This site poses a mixed chemical problem: nonpolar and aromatic side chains lie among charged groups, amides and exposed backbone, so a binder must cover greasy surface while finding partners for the polar atoms it buries. The target is a DUF2187 domain-containing protein from Vagococcus, possibly a single domain of it, and the binder is a nanobody. All structures and binding changes described here are a computational model's predictions, not observations.

Target sequence: MIGVNKDNVELGEKYNCKTSLLEREFSGTIIAKYENTCIVELLSCAFEDSQKALEYNNRFVIGFNDLA

Starting nanobody: QVQLVESGGGLVQAGDSLRLSCAASGRTSRLILTGWFRQALGKEREFVAVIDSRSGSTYYTDSVKGRFTISRDNAKNTVYLQMNSLKPEDTAVYYCARSTWAAGDYYPDPEIYNYWGQGTQVTVSS

The two are predicted to dock like this:
Amino acid sequence: MIGVNKDNVELGEKYNCKTSLLEREFSGTIIAKYENTCIVELLSCAFEDSQKALEYNNRFVIGFNDLA
Amino acid sequence: QVQLVESGGGLVQAGDSLRLSCAASGRTSRLILTGWFRQALGKEREFVAVIDSRSGSTYYTDSVKGRFTISRDNAKNTVYLQMNSLKPEDTAVYYCARSTWAAGDYYPDPEIYNYWGQGTQVTVSS
């Protein structure tokens, strides 16, 4: 099975995302793609993360290895 | 649209101090990160320091820890880099960069910054 990588990540597609900035994984869509990372706009997250996510404009830099 | 203007560069001697400023104008309310990068002649642009304007967290490249301090004045939309104990190897053009998103551990990567200043020259003579 091929994992998520730069070549198969699609702008506007939905992914489960990991970040050290939040307590739980979150769901988001890709709004920009770079060499080693992408920008993800948050769609939904755990309740305990919602205030912090809003403080970060609901947008996060996510490495391709942290997408699922 | 955001515009960034660096100031405070100049020619100084080893051991001197300088303070760089990065003033932001335009639609600044969503800015989260301000990073300082530098590029010496013939070298690639390298990360120096970053501040997260929401949390106040700061990070530095190892060669400047203990000598450089990044700080902010949110009322002026300005971020500062205080550079103490300057060395000739600190000679470079210093660039301010800012982003509207949180970077986690990716803060040293210049590609995640979506606004850049024109740069200010710092020259440290021995």
């Amino acid at each position: 099975m091929i994992g998520v990588n730069k070549d198969n990540v699609e702008l506007g597609e939905k992914y489960n995302c990991k970040t050290s900035l939040l307590e739980r994984e979150f769901s988001g869509t890709i709004i920009a793609k770079y060499e080693n990372t992408c920008i993800v706009e948050l769609l939904s997250c755990a309740f305990e993360d919602s205030q912090k996510a809003l403080e970060y404009n609901n947008r996060f830099v996510i490495g391709f290895n942290d997408l699922a | 649209q955001v515009q960034l203007v660096e100031s405070g560069g100049g020619l100084v001697q080893a051991g001197d101090s300088l303070r760089l400023s990065c003033a932001a104008s335009g639609r600044t309310s969503r800015l989260i990160l301000t990073g300082w990068f530098r590029q010496a002649l013939g070298k690639e642009r390298e990360f120096v320091a970053v501040i997260d304007s929401r949390s106040g967290s700061t990070y530095y490249t190892d060669s400047v820890k203990g000598r450089f301090t990044i700080s902010r004045d949110n009322a002026k939309n300005t971020v500062y880099l205080q550079m103490n104990s300057l060395k000739p190897e600190d000679t470079a053009v210093y660039y301010c960069a800012r982003s509207t998103w949180a970077a986690g551990d990716y803060y040293p990567d210049p590609e995640i910054y979506n606004y850049w200043g024109q740069g200010t020259q710092v020259t440290v003579s021995s």

Numbering is sequential along each chain rather than by an antibody scheme. Initially, the nanobody's CDR1 and CDR2 loops meet the target around Glu55, Tyr56 and Asn57. CDR3 pairs with the target strand from Arg59 to Val61 and reaches the loop from Tyr34 to Thr37. Mutations are always in the nanobody, and each step is compared with the running best.

## Step 1: position 112

Ile112→Leu, in CDR3, is predicted to diminish binding and is dropped. The isoleucine rests against the target's Val61, whereas the variant has no reliable placement. Leucine is similarly greasy but branches differently, so shape may matter here.

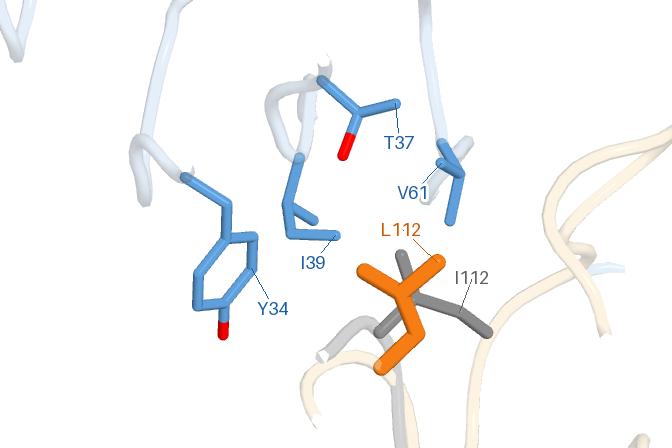
Ile112→Leu near the target's Tyr34, Thr37, Ile39 and Val61, with the old side chain gray, the new one orange and target residues blue. Dashes in these pictures mark polar contacts in a single prediction; the description keeps to bonds found in a majority of the models.

## Step 2: position 106

With Tyr106→Leu in CDR3, the nanobody is less likely to bind, by the model. The tyrosine lies across the target's Thr37, Val61 and Gly63 and hydrogen-bonds to the Gly63 backbone. Leucine has neither ring nor hydroxyl, which may explain the loss, but the variant's pose is too uncertain to tell. Tyrosine stays.

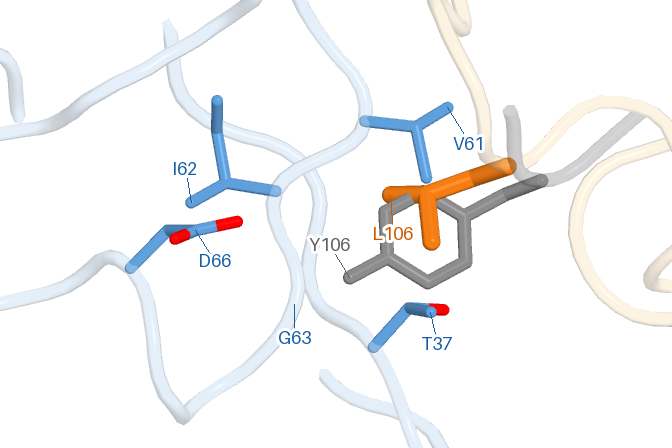
Tyr106→Leu with the target's Thr37, Val61, Gly63 and Asp66.

## Step 3: positions 30, 101 and 102

Arg30→Gly, Trp101→Val and Ala102→Pro together have a negative predicted effect and are discarded. In CDR1, Arg30 touches the target's Asn57. In CDR3, Trp101 covers the target's Ile39, Arg59 and Val61, and Ala102 forms backbone hydrogen bonds with Arg59 and Val61. Valine offers less surface and proline lacks a backbone NH, but no dependable pose emerges and no single mutation can be blamed.

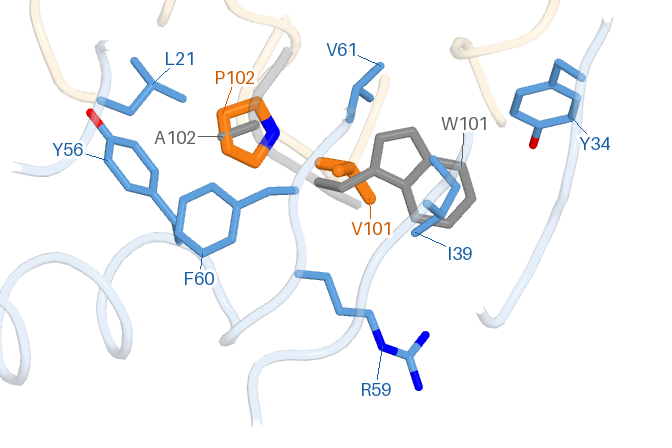
Trp101→Val and Ala102→Pro near the target's Ile39, Tyr56, Arg59, Phe60 and Val61.

## Step 4: positions 30, 102 and 106

The combination Arg30→Lys, Ala102→Thr and Tyr106→Gly scores far below the running best, still the starting design. The model cannot place this variant with confidence. Glycine removes the ring at 106, and threonine may crowd the spot where Ala102 meets the target's Tyr56 and Phe60; the effects are not separable.

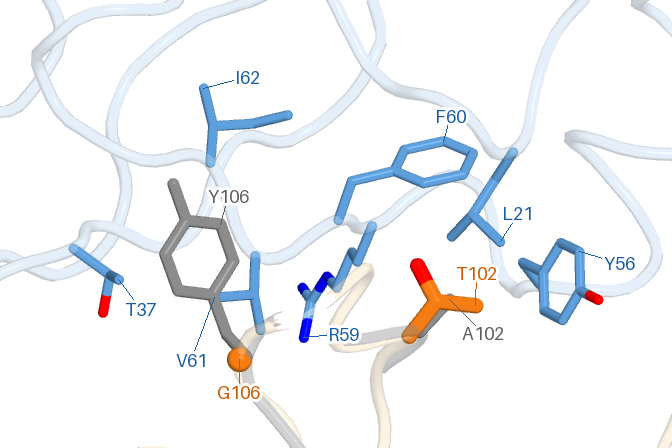
Ala102→Thr and Tyr106→Gly laid onto the earlier pose, near the target's Thr37, Tyr56, Phe60 and Val61.

## Step 5: position 54

Arg54→Val, in CDR2, is predicted to boost binding greatly and enters the running best. The arginine hydrogen-bonds to the backbone of the target's Glu55 and leans on Tyr56; valine sits against both. The nanobody's Arg30 shifts its packing from the target's Asn57 to Glu55 and takes over the bond to that backbone. A compact nonpolar group probably suits the tyrosine ring while leaving room for Arg30.

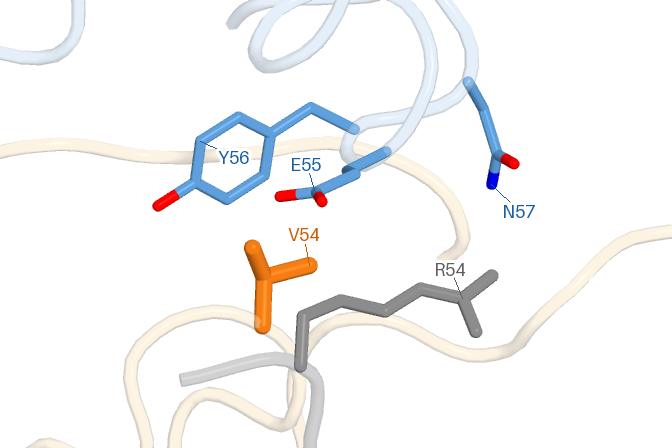
Arg54→Val beside the target's Glu55, Tyr56 and Asn57.

## Step 6: position 112

For Ile112→Trp the predicted effect is neutral, so isoleucine remains. The larger ring keeps contact with the target's Val61 and adds Tyr34 and Ile39, while the nanobody's Asp52 and Asp105 gain hydrogen bonds to the target's Tyr56 and Ser20. However, Ala102 loses its backbone bond to the target's Arg59, and Ala103 and Glu111 lose packing. Gains and losses seem to cancel.

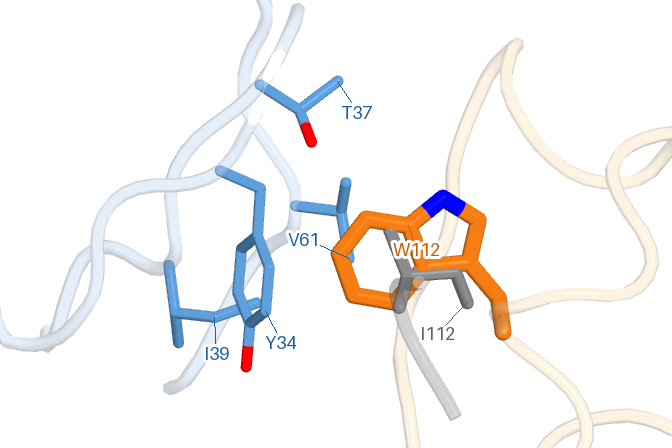
Ile112→Trp among the target's Tyr34, Thr37, Ile39 and Val61.

## Step 7: position 109

Asp109→Tyr, in CDR3, scores above the running best and is carried forward. The aspartate only grazes the target's Thr37, whereas the tyrosine lies against Asn36. The nanobody's Glu111 gains a hydrogen bond to the Asn36 backbone, and Trp101 reaches the target's Tyr34. Arg30 returns from the target's Glu55 to Asn57, and Ala103 eases off Val61. Replacing a barely engaged charge with a broad ring plausibly settles CDR3 on this loop.

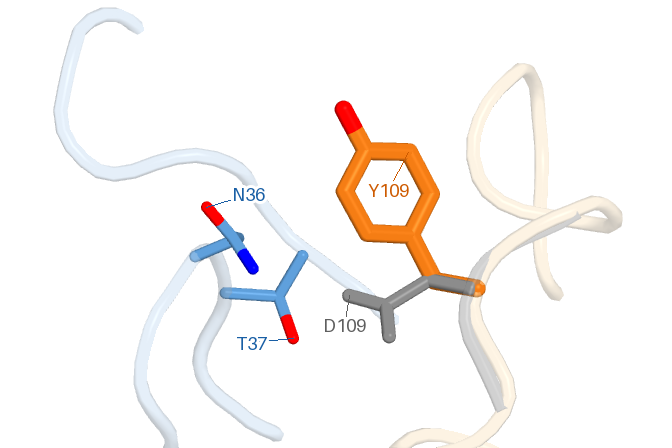
Asp109→Tyr beside the target's Asn36 and Thr37.

## Step 8: positions 54, 102 and 111

Val54→Arg, Ala102→Val and Glu111→Arg make the nanobody far less likely to bind, by the model, and are rejected. No trustworthy pose results. The set undoes step 5, enlarges the alanine at the paired strand, and reverses the charge of Glu111, which by now hydrogen-bonds to the backbone and side chains of the target's Asn36 and Thr37. Any of these could contribute.

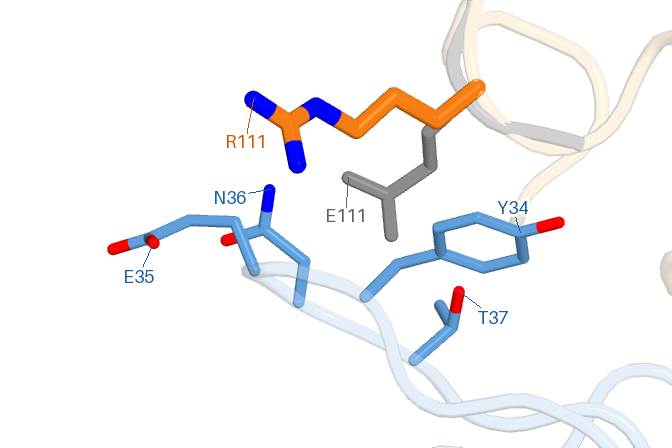
Glu111→Arg laid onto the earlier pose, beside the target's Tyr34, Glu35, Asn36 and Thr37.

## Step 9: position 32

Ile32→Val, in CDR1, scores about level with the running best and is not adopted. The shorter side chain still meets the target's Tyr56 but no longer reaches Asn57, suggesting that the latter contact adds little.

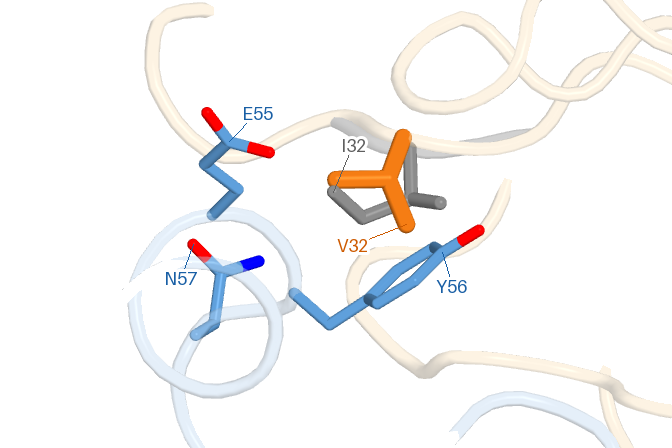
Ile32→Val near the target's Glu55, Tyr56 and Asn57.

## Step 10: positions 52, 101 and 104

The predicted effect of Asp52→Lys, Trp101→Pro and Gly104→Trp is strongly negative, and none is kept. Asp52 in CDR2 just brushes the target's Tyr56, and Gly104 in CDR3 its Ser20 and Leu21, while Trp101 spans its Tyr34, Ile39 and Arg59. Losing that ring is a plausible cause, but with simultaneous changes and an unresolved pose this remains a guess.

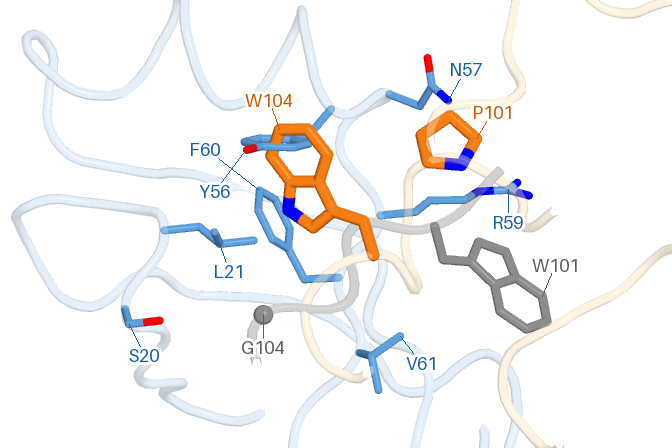
Trp101→Pro and Gly104→Trp laid onto the earlier pose, near the target's Ser20, Leu21, Arg59 and Val61.

## Step 11: position 103

Ala103→Leu, in CDR3, is predicted to diminish binding sharply and is set aside. Leucine turns a glancing contact with the target's Val61 into firm packing, while the nanobody's Glu111 loses packing on the target's Asn36. These modest changes hardly explain the drop; the extra bulk may disturb how CDR3 sits.

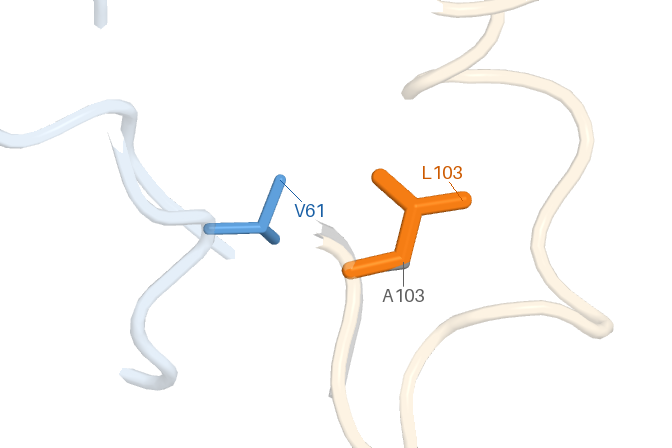
Ala103→Leu against the target's Val61.

## Step 12: position 104

Gly104→Leu scores below the running best and is not retained. Leucine presses on the target's Ser20 and Leu21, which glycine scarcely reaches. The nanobody's Arg30 moves from the target's Asn57 to Glu55 and Ala103 regains Val61, but Trp101 loses Tyr34. The contacts give no clear reason for the decline.

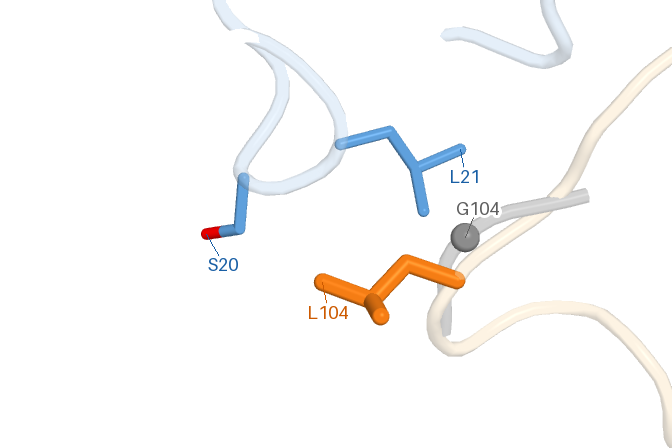
Gly104→Leu beside the target's Ser20 and Leu21.

## Step 13: positions 100, 104 and 105

Thr100→Ile, Gly104→Gln and Asp105→Gly, all in CDR3, are together predicted to boost binding, and all join the running best. Ile100 preserves the backbone hydrogen bond to the target's Asn57, Gln104 settles on Leu21, and Gly105 gives up a marginal contact with Ser20. As in step 12, Arg30 moves to the target's Glu55 and Ala103 regains Val61, but here Trp101 keeps Tyr34. Glycine at 105 may help the loop accommodate glutamine, though no mutation can be credited alone.

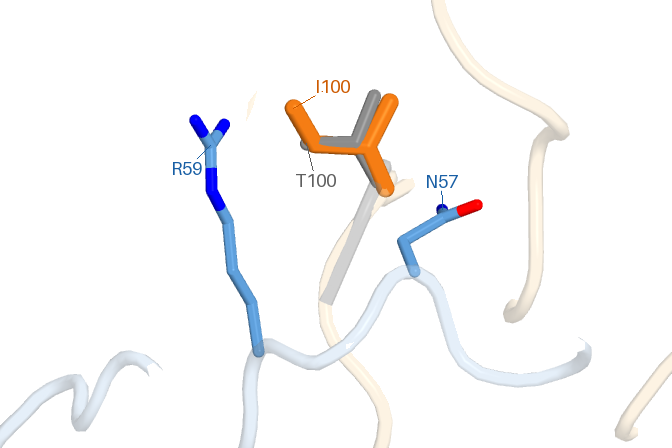
Thr100→Ile near the target's Asn57 and Arg59.

## Step 14: position 30

Arg30→Leu leaves the nanobody much less likely to bind, by the model, so arginine stays. The backbone bond to the target's Asn57 survives, but the packing and hydrogen bond at Glu55 vanish, and the nanobody's Ile32 slips off Asn57. A long, positive hydrogen-bond donor appears to suit this polar, acidic edge, although step 7 shows that the Glu55 contacts can come and go.

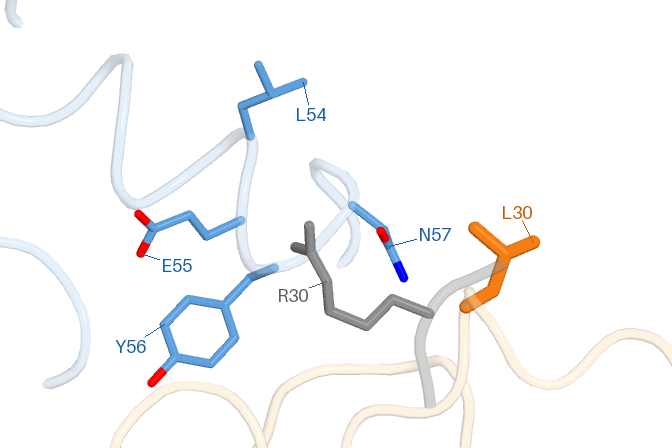
Arg30→Leu near the target's Leu54, Glu55, Tyr56 and Asn57.

## Step 15: position 103

Ala103→Tyr has a large negative predicted effect and is discarded. Like alanine, tyrosine touches the target's Val61, but the nanobody's Tyr106 loses the target's Thr37 and Gly63, and Glu111 loses its bond to the Asn36 backbone. The ring seems to displace neighboring parts of CDR3.

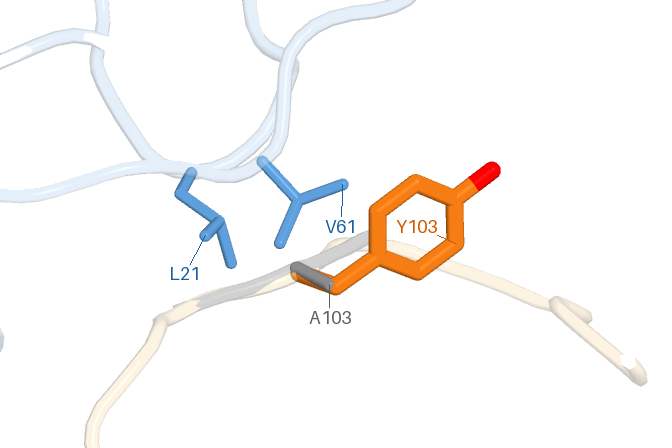
Ala103→Tyr near the target's Leu21 and Val61.

## Step 16: position 103

Ala103→Phe scores far below the running best, and alanine is kept. Contact with the target's Val61 persists, while the nanobody's Arg30 loses the target's Glu55 and Trp101 loses Tyr34. Leucine, tyrosine and phenylalanine each disrupt different contacts, which points to size as their shared problem.

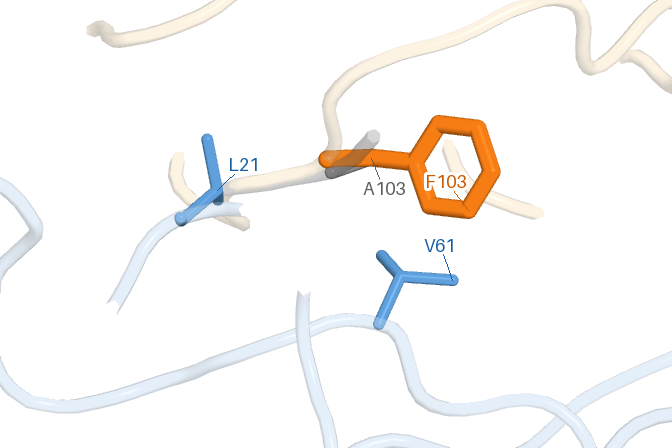
Ala103→Phe near the target's Leu21 and Val61.

## Step 17: positions 103, 111 and 112

Ala103→Leu, Glu111→Asp and Ile112→Tyr are jointly predicted to diminish binding greatly and are dropped. Tyr112 adds packing on the target's Tyr34 and Thr37 and a hydrogen bond to Thr37, but the shorter Asp111 loses the bonds to Asn36 and Thr37. The nanobody's Tyr106 and Tyr109 lose the target's Gly63 and Asn36, respectively. Leu103, still on the target's Val61, was costly alone in step 11, so the other mutations cannot be judged.

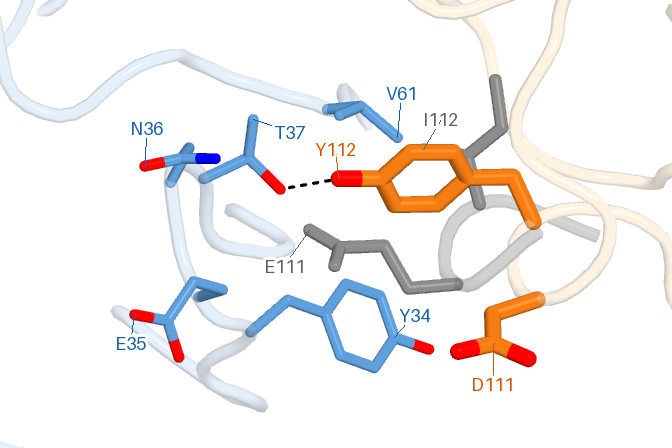
Glu111→Asp and Ile112→Tyr near the target's Tyr34, Asn36, Thr37 and Val61.

## Step 18: position 109

With Tyr109→Phe the nanobody is about as likely to bind, by the model, and tyrosine is retained. Phenylalanine rests on the target's Asn36 just as tyrosine does, and the nanobody's Tyr106 regains a hydrogen bond to the target's Gly63 backbone. The ring at 109 appears to matter more than its hydroxyl.

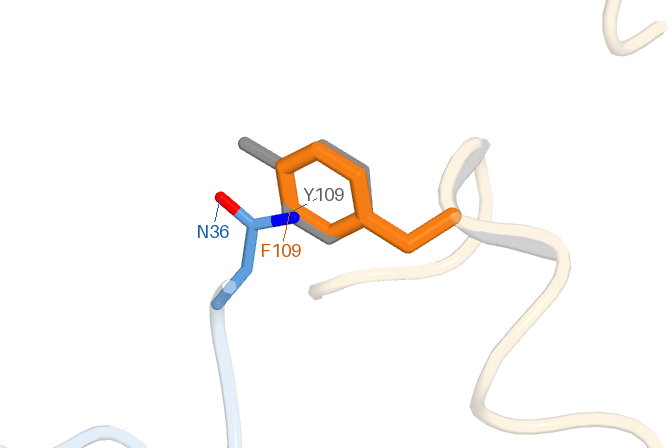
Tyr109→Phe against the target's Asn36.

## Step 19: position 32

Ile32→Val, repeated on the current running best, has a neutral predicted effect and is not kept. As in step 9, valine holds the target's Tyr56 and gives up Asn57 at no evident cost.

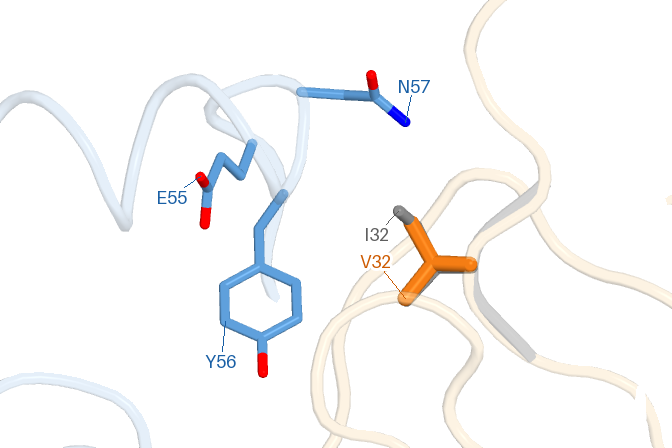
Ile32→Val beside the target's Glu55, Tyr56 and Asn57.

## The final design and what the target wants

The best design overall comes from step 13 and carries Arg54→Val, Thr100→Ile, Gly104→Gln, Asp105→Gly and Asp109→Tyr. It scores far above the start, and its predicted interface is confident.

Final nanobody: QVQLVESGGGLVQAGDSLRLSCAASGRTSRLILTGWFRQALGKEREFVAVIDSVSGSTYYTDSVKGRFTISRDNAKNTVYLQMNSLKPEDTAVYYCARSIWAAQGYYPYPEIYNYWGQGTQVTVSS

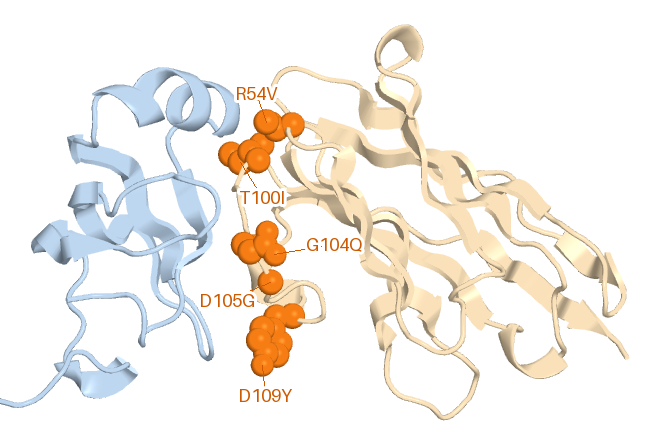
The whole final complex, with the target pale blue, the nanobody pale orange and side chains that differ from the start as orange spheres.

The predictions favor a CDR3 that pairs with the target's Arg59 and Val61 backbone through Ala102, with a small Ala103 beside it. Around this core they favor Trp101 over the target's Tyr34, Ile39, Arg59 and Val61, Tyr106 across Thr37, Val61 and Gly63, and Glu111 bonded to Asn36 and Thr37. Positions 101, 102 and 111 were changed only in combinations, so their individual weight is uncertain.

At the edges, the model prefers arginine at 30 near the target's Glu55, compact nonpolar residues at 32 and 54 against Tyr56, and an aromatic ring at 109 on Asn36. Isoleucine or tryptophan serves at 112, and Ile100, Gln104 and Gly105 are supported as a set. The predictions argue against bulk at 103, arginine at 54, and leucine at 30, 104, 106 or 112. Added packing is not enough in itself, and seems to pay only when the rest of the interface stays seated.